# Variants of an antibody Fv against human carboxypeptidase Z

An arginine on a loop of human carboxypeptidase Z (CPZ) meets three side chains of the starting antibody Fv: two aspartates pair with its charge, and a tyrosine rests against it.

CPZ target sequence: NPAGECHRPPAADSATCVDLQLRTCSDAAYNHTTFPNLLQHRSWEVVEASSEYILLSVLHQLLEGQCNPDLRLLGCAVLAPRCEGGWVRRPCRHICEGLREVCQPAFDAIDMAWPYFLDCHRYFTREDEGCYDP

Starting Fv: VH: QVQLVQSGAEVKKPGATVKISCKVSGGTFSYYAMHWVQQAPGKGLEWMGRIAPIFGTAVYDPKFQGRVTITADTSTDTAYMELSSLRSEDTAVYYCARGDYDIMYDEGMDVWGQGTLVTVSS VL: DIVMTQSPDSLAVSLGERATINCKSSQSVLFSKNNKNYLAWYQQKPGQPPKLLIYWASTRESGVPDRFSGSGSGTDFTLTISSLQAEDVAVYYCQQYYSRWTFGQGTKLEQL

Co-folded model of the target and the binder:
Amino acid sequence: NPAGECHRPPAADSATCVDLQLRTCSDAAYNHTTFPNLLQHRSWEVVEASSEYILLSVLHQLLEGQCNPDLRLLGCAVLAPRCEGGWVRRPCRHICEGLREVCQPAFDAIDMAWPYFLDCHRYFTREDEGCYDP
Amino acid sequence: QVQLVQSGAEVKKPGATVKISCKVSGGTFSYYAMHWVQQAPGKGLEWMGRIAPIFGTAVYDPKFQGRVTITADTSTDTAYMELSSLRSEDTAVYYCARGDYDIMYDEGMDVWGQGTLVTVSS
Amino acid sequence: DIVMTQSPDSLAVSLGERATINCKSSQSVLFSKNNKNYLAWYQQKPGQPPKLLIYWASTRESGVPDRFSGSGSGTDFTLTISSLQAEDVAVYYCQQYYSRWTFGQGTKLEQL
């Protein structure tokens, strides 16, 4: 079964799929994404300069090896959502929730808030709405 | 060619503090983590900690936690390591070394400074 | 903390002969998603800083001679010098850089 169901953005227009070009996300299971991304970044230059991407790039070191690669790949699915045949797939909410439960202690240990762009109810969709399981 | 140039040798008394600089030239400072490594005479390499200047936080080995402070100044492309409450056991060569902070591209410590000898004697 | 243990502590090898240095980690340094082992080997000659030889367990750094090779996975790793040269006399360190970077205690390689 293909990874995840498509979830069309509210605008309902077909997305133009482009090659994924984020080095921190090069091990993602898909090769294409779209702009704007789920955070409304419109170019690779904007993404690579963003605090969100910088956090993902240091995440392994910051959490002392905990939660990688799963949490990083979850963030990759927000910054570079899977794009397939003109459809954008949001990452699955239940994966986010499961990772938060497991990973929250690592963030607590360094006195760091859960990242806002990994809020499971903002950028992630339910399984019955079609989602990408990173 | 990327070079890491460290400040010169220092002689200190017990209880003093030393601050060593490591300046990056010929490359990008903020794309890498800067690591500090201690080597006592005739002994092996011991990792002290690192800083990722783009993110601004440092992580320390528990052995050095509380006595070491690692900082970075992106305006001068320089990292610093400060070691306080010096003891004779801290006599060592101190190295800075860089490595990519991104797990996907981390190739180990590929460029090292020349080393800074700190001698702690009464 | 991931403890790195090298063997032997010292090794004497004749010029042109094979040298083998082992390194064992207390925990796996294999990152399963990219299938890479976050293990490096460094060479250090007297009065000099360490020099990176091998990263990802088996990838030679640019400029490192072909006689140096790394192998192994997970917790057990080997550095091999296929034909020892006089300039290879040095101390060799393995290092994990997966989490809280730690070095092995070093192996002194001498010319027999």

Numbering is sequential along each chain. Antibody residues are marked heavy or light, and all others, including this arginine, R23, belong to CPZ. Structures and outcomes alike come from computation, not experiment.

## Round 1: light F31L

With light F31L, the design ranks lower than the start. The CDR-L1 phenylalanine lies against N68 and P69, whereas the leucine variant cannot be placed reliably. Leucine may fit this patch less well, but no new contacts are available to confirm it.

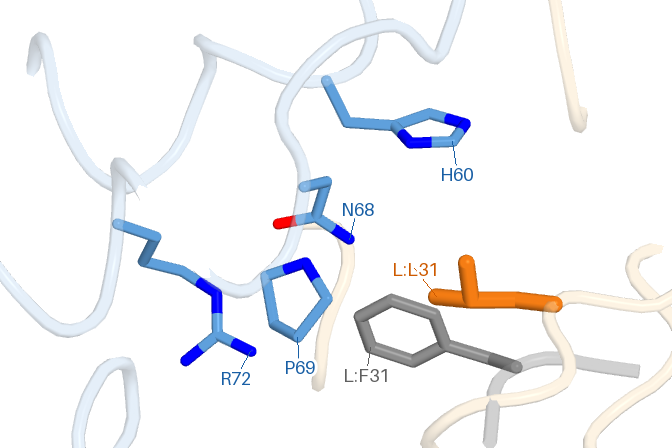
Light F31L, with the old side chain gray, the new one orange, and CPZ residues H60, N68, P69 and R72 blue. Each close-up shows one of several predicted models, with close polar atoms joined by dashes; the text goes by what most predictions agree on, which may be fewer bonds.

## Round 2: heavy M104V

Heavy M104V is computed to be strongly unfavorable, so the start remains the current lead. Methionine extends from CDR-H3 to T24, D27 and R72. The valine variant yields no dependable model, perhaps because a short, β-branched side chain cannot span that distance.

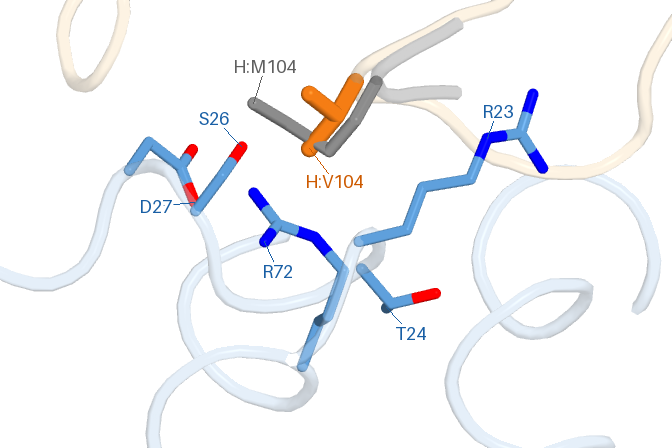
Heavy M104V beside CPZ residues T24, D27 and R72.

## Round 3: heavy M104L

The modelled interface improves with heavy M104L, which becomes the current lead. Leucine keeps methionine's contacts with T24 and D27 but gives up R72. Contacts alone do not explain the gain; leucine may offer similar nonpolar bulk with less flexibility.

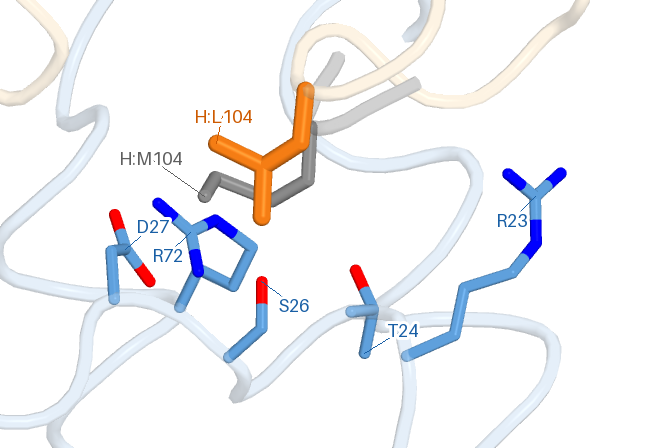
Heavy M104L with CPZ residues T24, D27 and R72.

## Round 4: heavy L104R

Heavy L104R ranks far lower than the current lead. Leucine's packing against T24 and D27 gives way to an uncertain arrangement. Although D27 offers an opposite charge, arginine may be too long here, or repelled by R23 and R72.

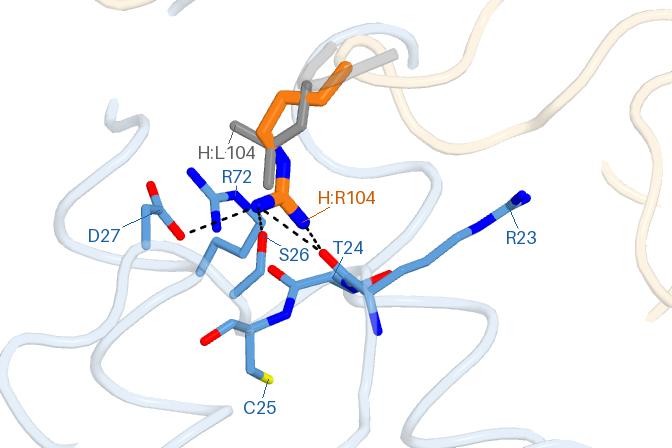
Heavy L104R near CPZ residues R23, T24, D27 and R72.

## Round 5: light F31D and light S99H

Together, light F31D and light S99H leave the ranking about level, and neither is kept. Aspartate replaces the ring's packing with a hydrogen bond to N68. In CDR-L3, histidine loses serine's hydrogen bond to the E64 backbone and only grazes E64 and G65.

Elsewhere, light K33 reaches L73 and light Y98 bonds to N68, while light R100 loses its salt bridge with E64. These gains and losses may cancel.

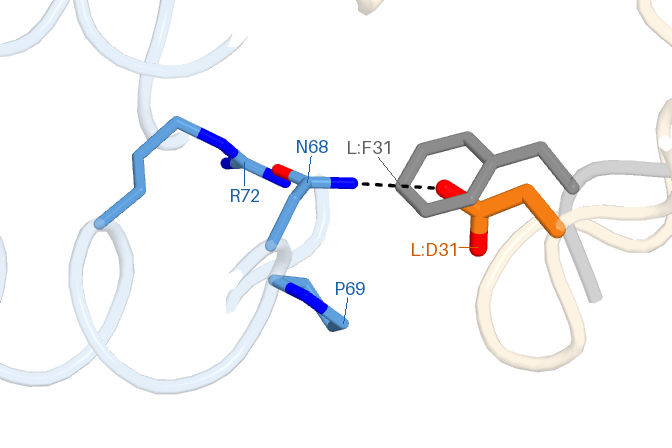
Light F31D beside CPZ residues N68, P69 and R72.

## Round 6: heavy A52I and light F31Y

The modelled interaction gets much stronger with heavy A52I and light F31Y, and both are carried forward. In CDR-H2, alanine hardly reaches V58, whereas isoleucine settles against the helical residues Q61 and L62. Tyrosine keeps a ring on P69 and adds a hydrogen bond to R72.

Neighboring contacts also change: heavy R50 bonds to the L62 backbone, and light W101 leaves Q61. Fuller packing and the added hydroxyl could both help, but their contributions cannot be separated.

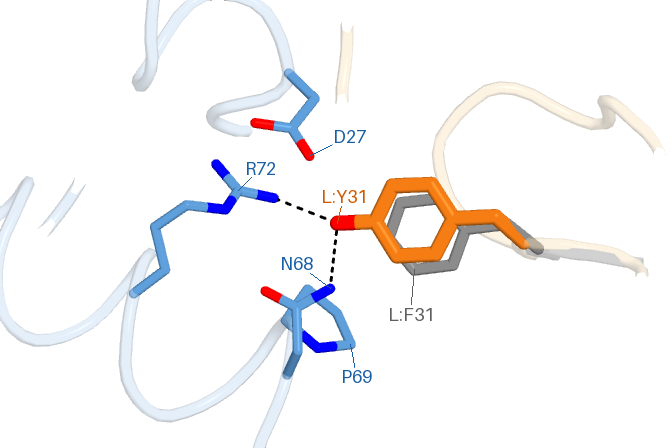
Light F31Y with CPZ residues D27, N68, P69 and R72.

## Round 7: heavy Y105W and light K33Q

Heavy Y105W with light K33Q is computed to be roughly neutral, leaving the current lead in place. Tryptophan preserves tyrosine's packing against R23 and its hydrogen bond to that residue's backbone, but loses the bond to S26. Glutamine stays on P69 and trades lysine's L73 contact for a hydrogen bond to D27. That gain may offset the losses, which include the bond from light Y31 to R72.

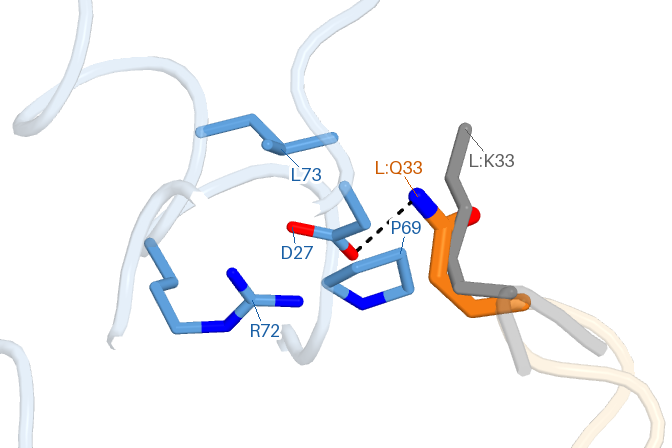
Light K33Q among CPZ residues D27, P69, R72 and L73.

## Round 8: heavy Y101T and heavy I103D

Under heavy Y101T and heavy I103D, the modelled interface deteriorates sharply. Tyrosine covers S57 and V58, while the smaller threonine touches V58 and Q61. Aspartate retains isoleucine's H60 contact, adding a hydrogen bond to N68 and a salt bridge with R72.

New polar bonds need not repay the cost of stripping water from a charge. That cost, the missing ring, or both may account for the result.

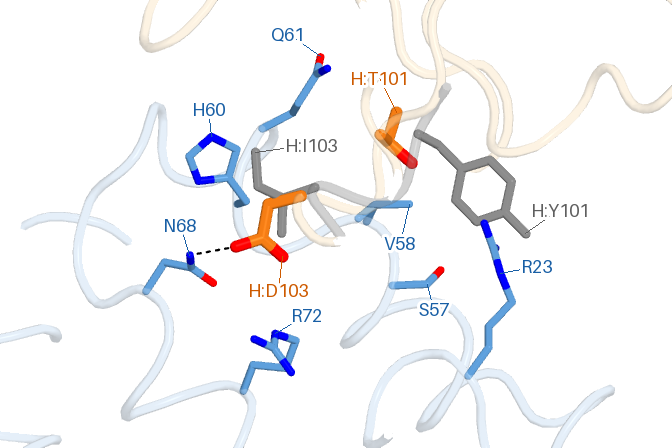
Heavy Y101T and heavy I103D with CPZ residues S57, V58, H60, Q61, N68 and R72.

## Round 9: heavy V59R and heavy I103L

The design carrying heavy V59R and heavy I103L ranks slightly higher and becomes the current lead. Where valine simply touches E64, arginine also forms a salt bridge with it and reaches I110. Leucine keeps isoleucine's H60 contact and extends to P69. Either mutation may help, with the benefit perhaps limited by losses such as the bond from heavy R50 to the L62 backbone.

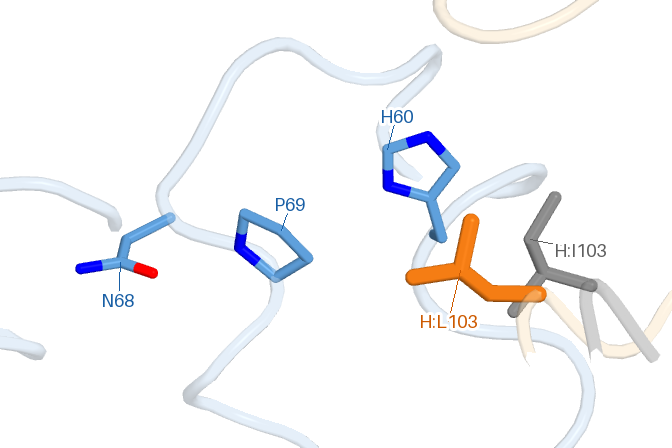
Heavy I103L beside CPZ residues H60, N68 and P69.

## Round 10: heavy D100W and heavy L104D

Combining heavy D100W with heavy L104D is computed to be highly unfavorable. In the current lead, heavy D100 pairs with R23 and bonds through its backbone to Q61, while heavy L104 lies against T24, D27 and R72. The variant has no trustworthy placement. Plausible causes are the removal of a charge partner for R23 and the arrival of an acid near D27.

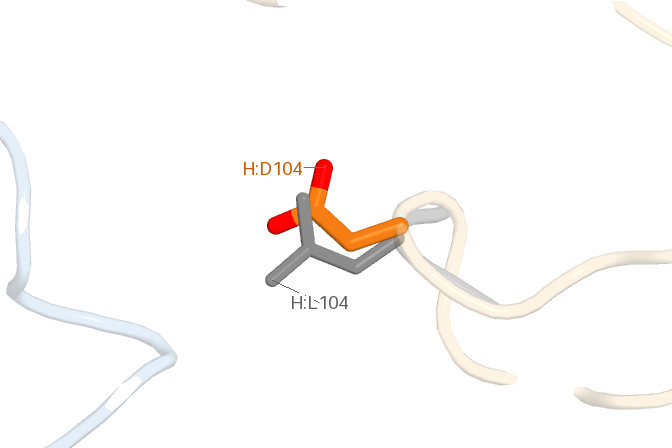
Heavy L104D, with the old binder laid onto the new pose and no CPZ residue close enough to draw.

## Round 11: heavy Y101N

Heavy Y101N makes the modelled interaction much weaker. Tyrosine rests on S57 and V58, but asparagine holds no consistent contact. The antibody shifts, and heavy D100 loses its salt bridge with R23. This single mutation suggests that the ring helps seat CDR-H3 on the helix, which also fits the threonine variant of round 8.

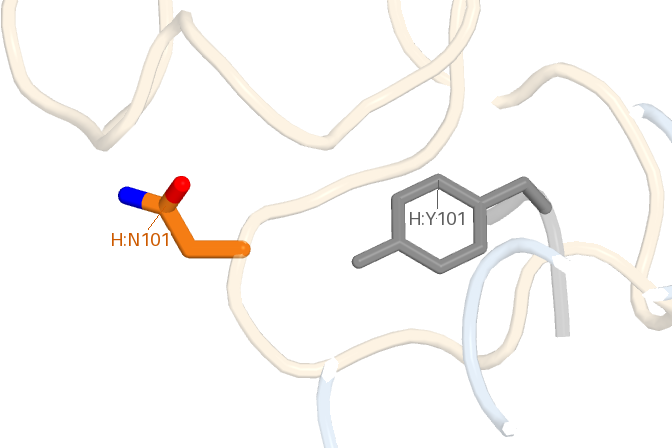
Heavy Y101N, with the old binder superimposed on the new pose and no CPZ residue near enough to show.

## Round 12: heavy I52E and heavy Y105E

Heavy I52E and heavy Y105E together rank far below the current lead. The first glutamate still touches V58, as isoleucine does, but sets a charge against a nonpolar side chain. The second scarcely reaches R23 and loses tyrosine's hydrogen bonds to S26 and the R23 backbone. The salt bridge from heavy D100 to R23 also disappears. An opposite charge, it seems, does not guarantee a useful contact.

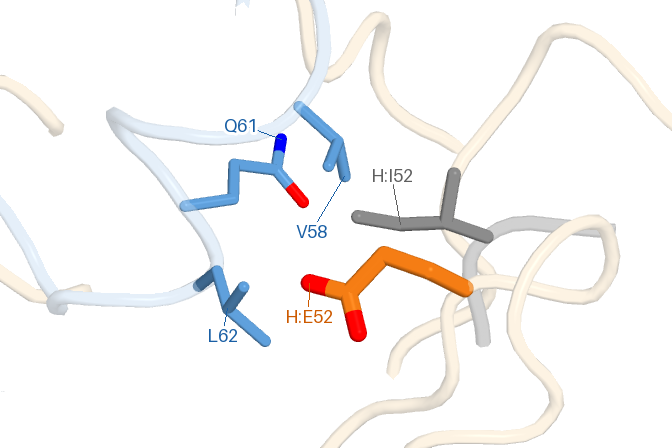
Heavy I52E near CPZ residues V58, Q61 and L62.

## Round 13: heavy D100G and heavy L103I

With heavy D100G and heavy L103I, the modelled interface deteriorates severely. Glycine removes a carboxylate that pairs with R23, and isoleucine replaces the leucine lying on H60 and P69. No reliable structure emerges. Since earlier leads tolerate this isoleucine, glycine is the likelier cause, although it is not tested alone.

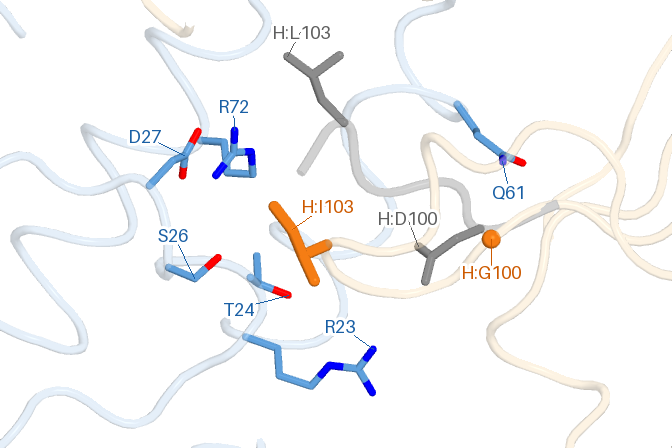
Heavy D100G and heavy L103I, with the old binder laid onto the new pose and CPZ residues including R23, Q61 and R72.

## Round 14: heavy D102E and heavy L103I

Pairing heavy D102E with heavy L103I gives a much weaker modelled interaction. Glutamate keeps aspartate's salt bridge with R23 but loses its hydrogen bond and packing with T24, and isoleucine retains neither of leucine's contacts. The antibody moves, separating heavy D100 from R23 and Q61. The longer acid may disturb the loop's fit, though the two mutations remain confounded.

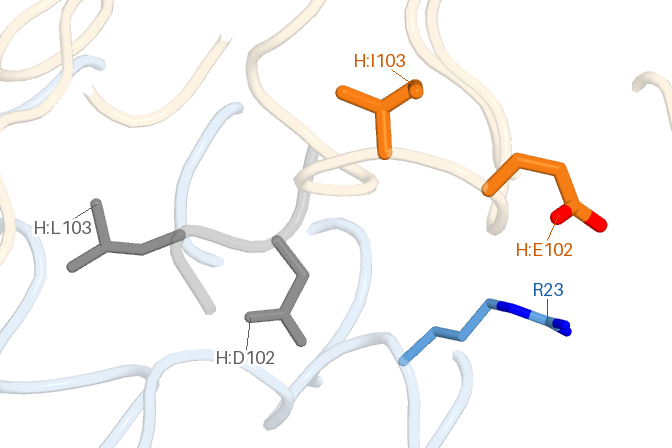
Heavy D102E and heavy L103I with CPZ residue R23, the old binder overlaid on the new pose.

## Heavy A52I, V59R, I103L and M104L with light F31Y

The best design overall comes from round 9. It carries these five mutations, ranks far higher than the start and has a confidently predicted interface.

Final Fv: VH: QVQLVQSGAEVKKPGATVKISCKVSGGTFSYYAMHWVQQAPGKGLEWMGRIIPIFGTARYDPKFQGRVTITADTSTDTAYMELSSLRSEDTAVYYCARGDYDLLYDEGMDVWGQGTLVTVSS VL: DIVMTQSPDSLAVSLGERATINCKSSQSVLYSKNNKNYLAWYQQKPGQPPKLLIYWASTRESGVPDRFSGSGSGTDFTLTISSLQAEDVAVYYCQQYYSRWTFGQGTKLEQL

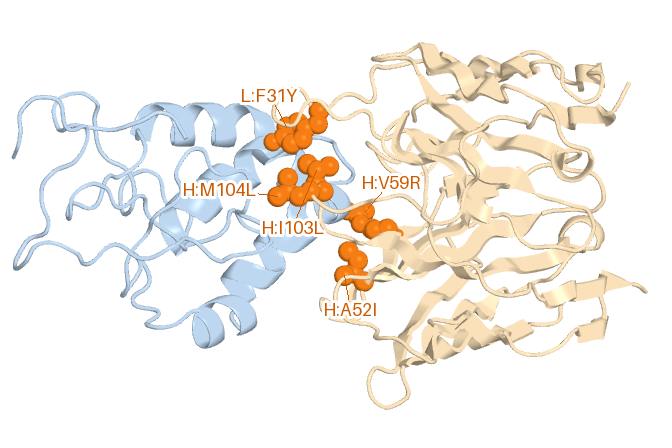
The whole final complex, with CPZ pale blue, the antibody pale orange and side chains that differ from the start as orange spheres.

The predictions favor an interface centered on CDR-H3. Aspartates at heavy 100 and 102 pair with R23, an aromatic ring at heavy 105 lies against it, and tyrosine at heavy 101 covers S57 and V58. Leucine is the preferred residue among those tried at heavy 104, and also suits heavy 103 beside H60 and P69.

Around this core, the models favor nonpolar heavy I52 and heavy F55 on the V58 helix, arginine at heavy 59 facing E64, and tyrosine at light 31 on P69, although the support comes from contacts and paired mutations. They argue against valine or arginine at heavy 104 and small polar residues at heavy 101. More tentatively, they disfavor replacing either R23-binding aspartate or introducing acids at heavy 52, 103, 104 or 105.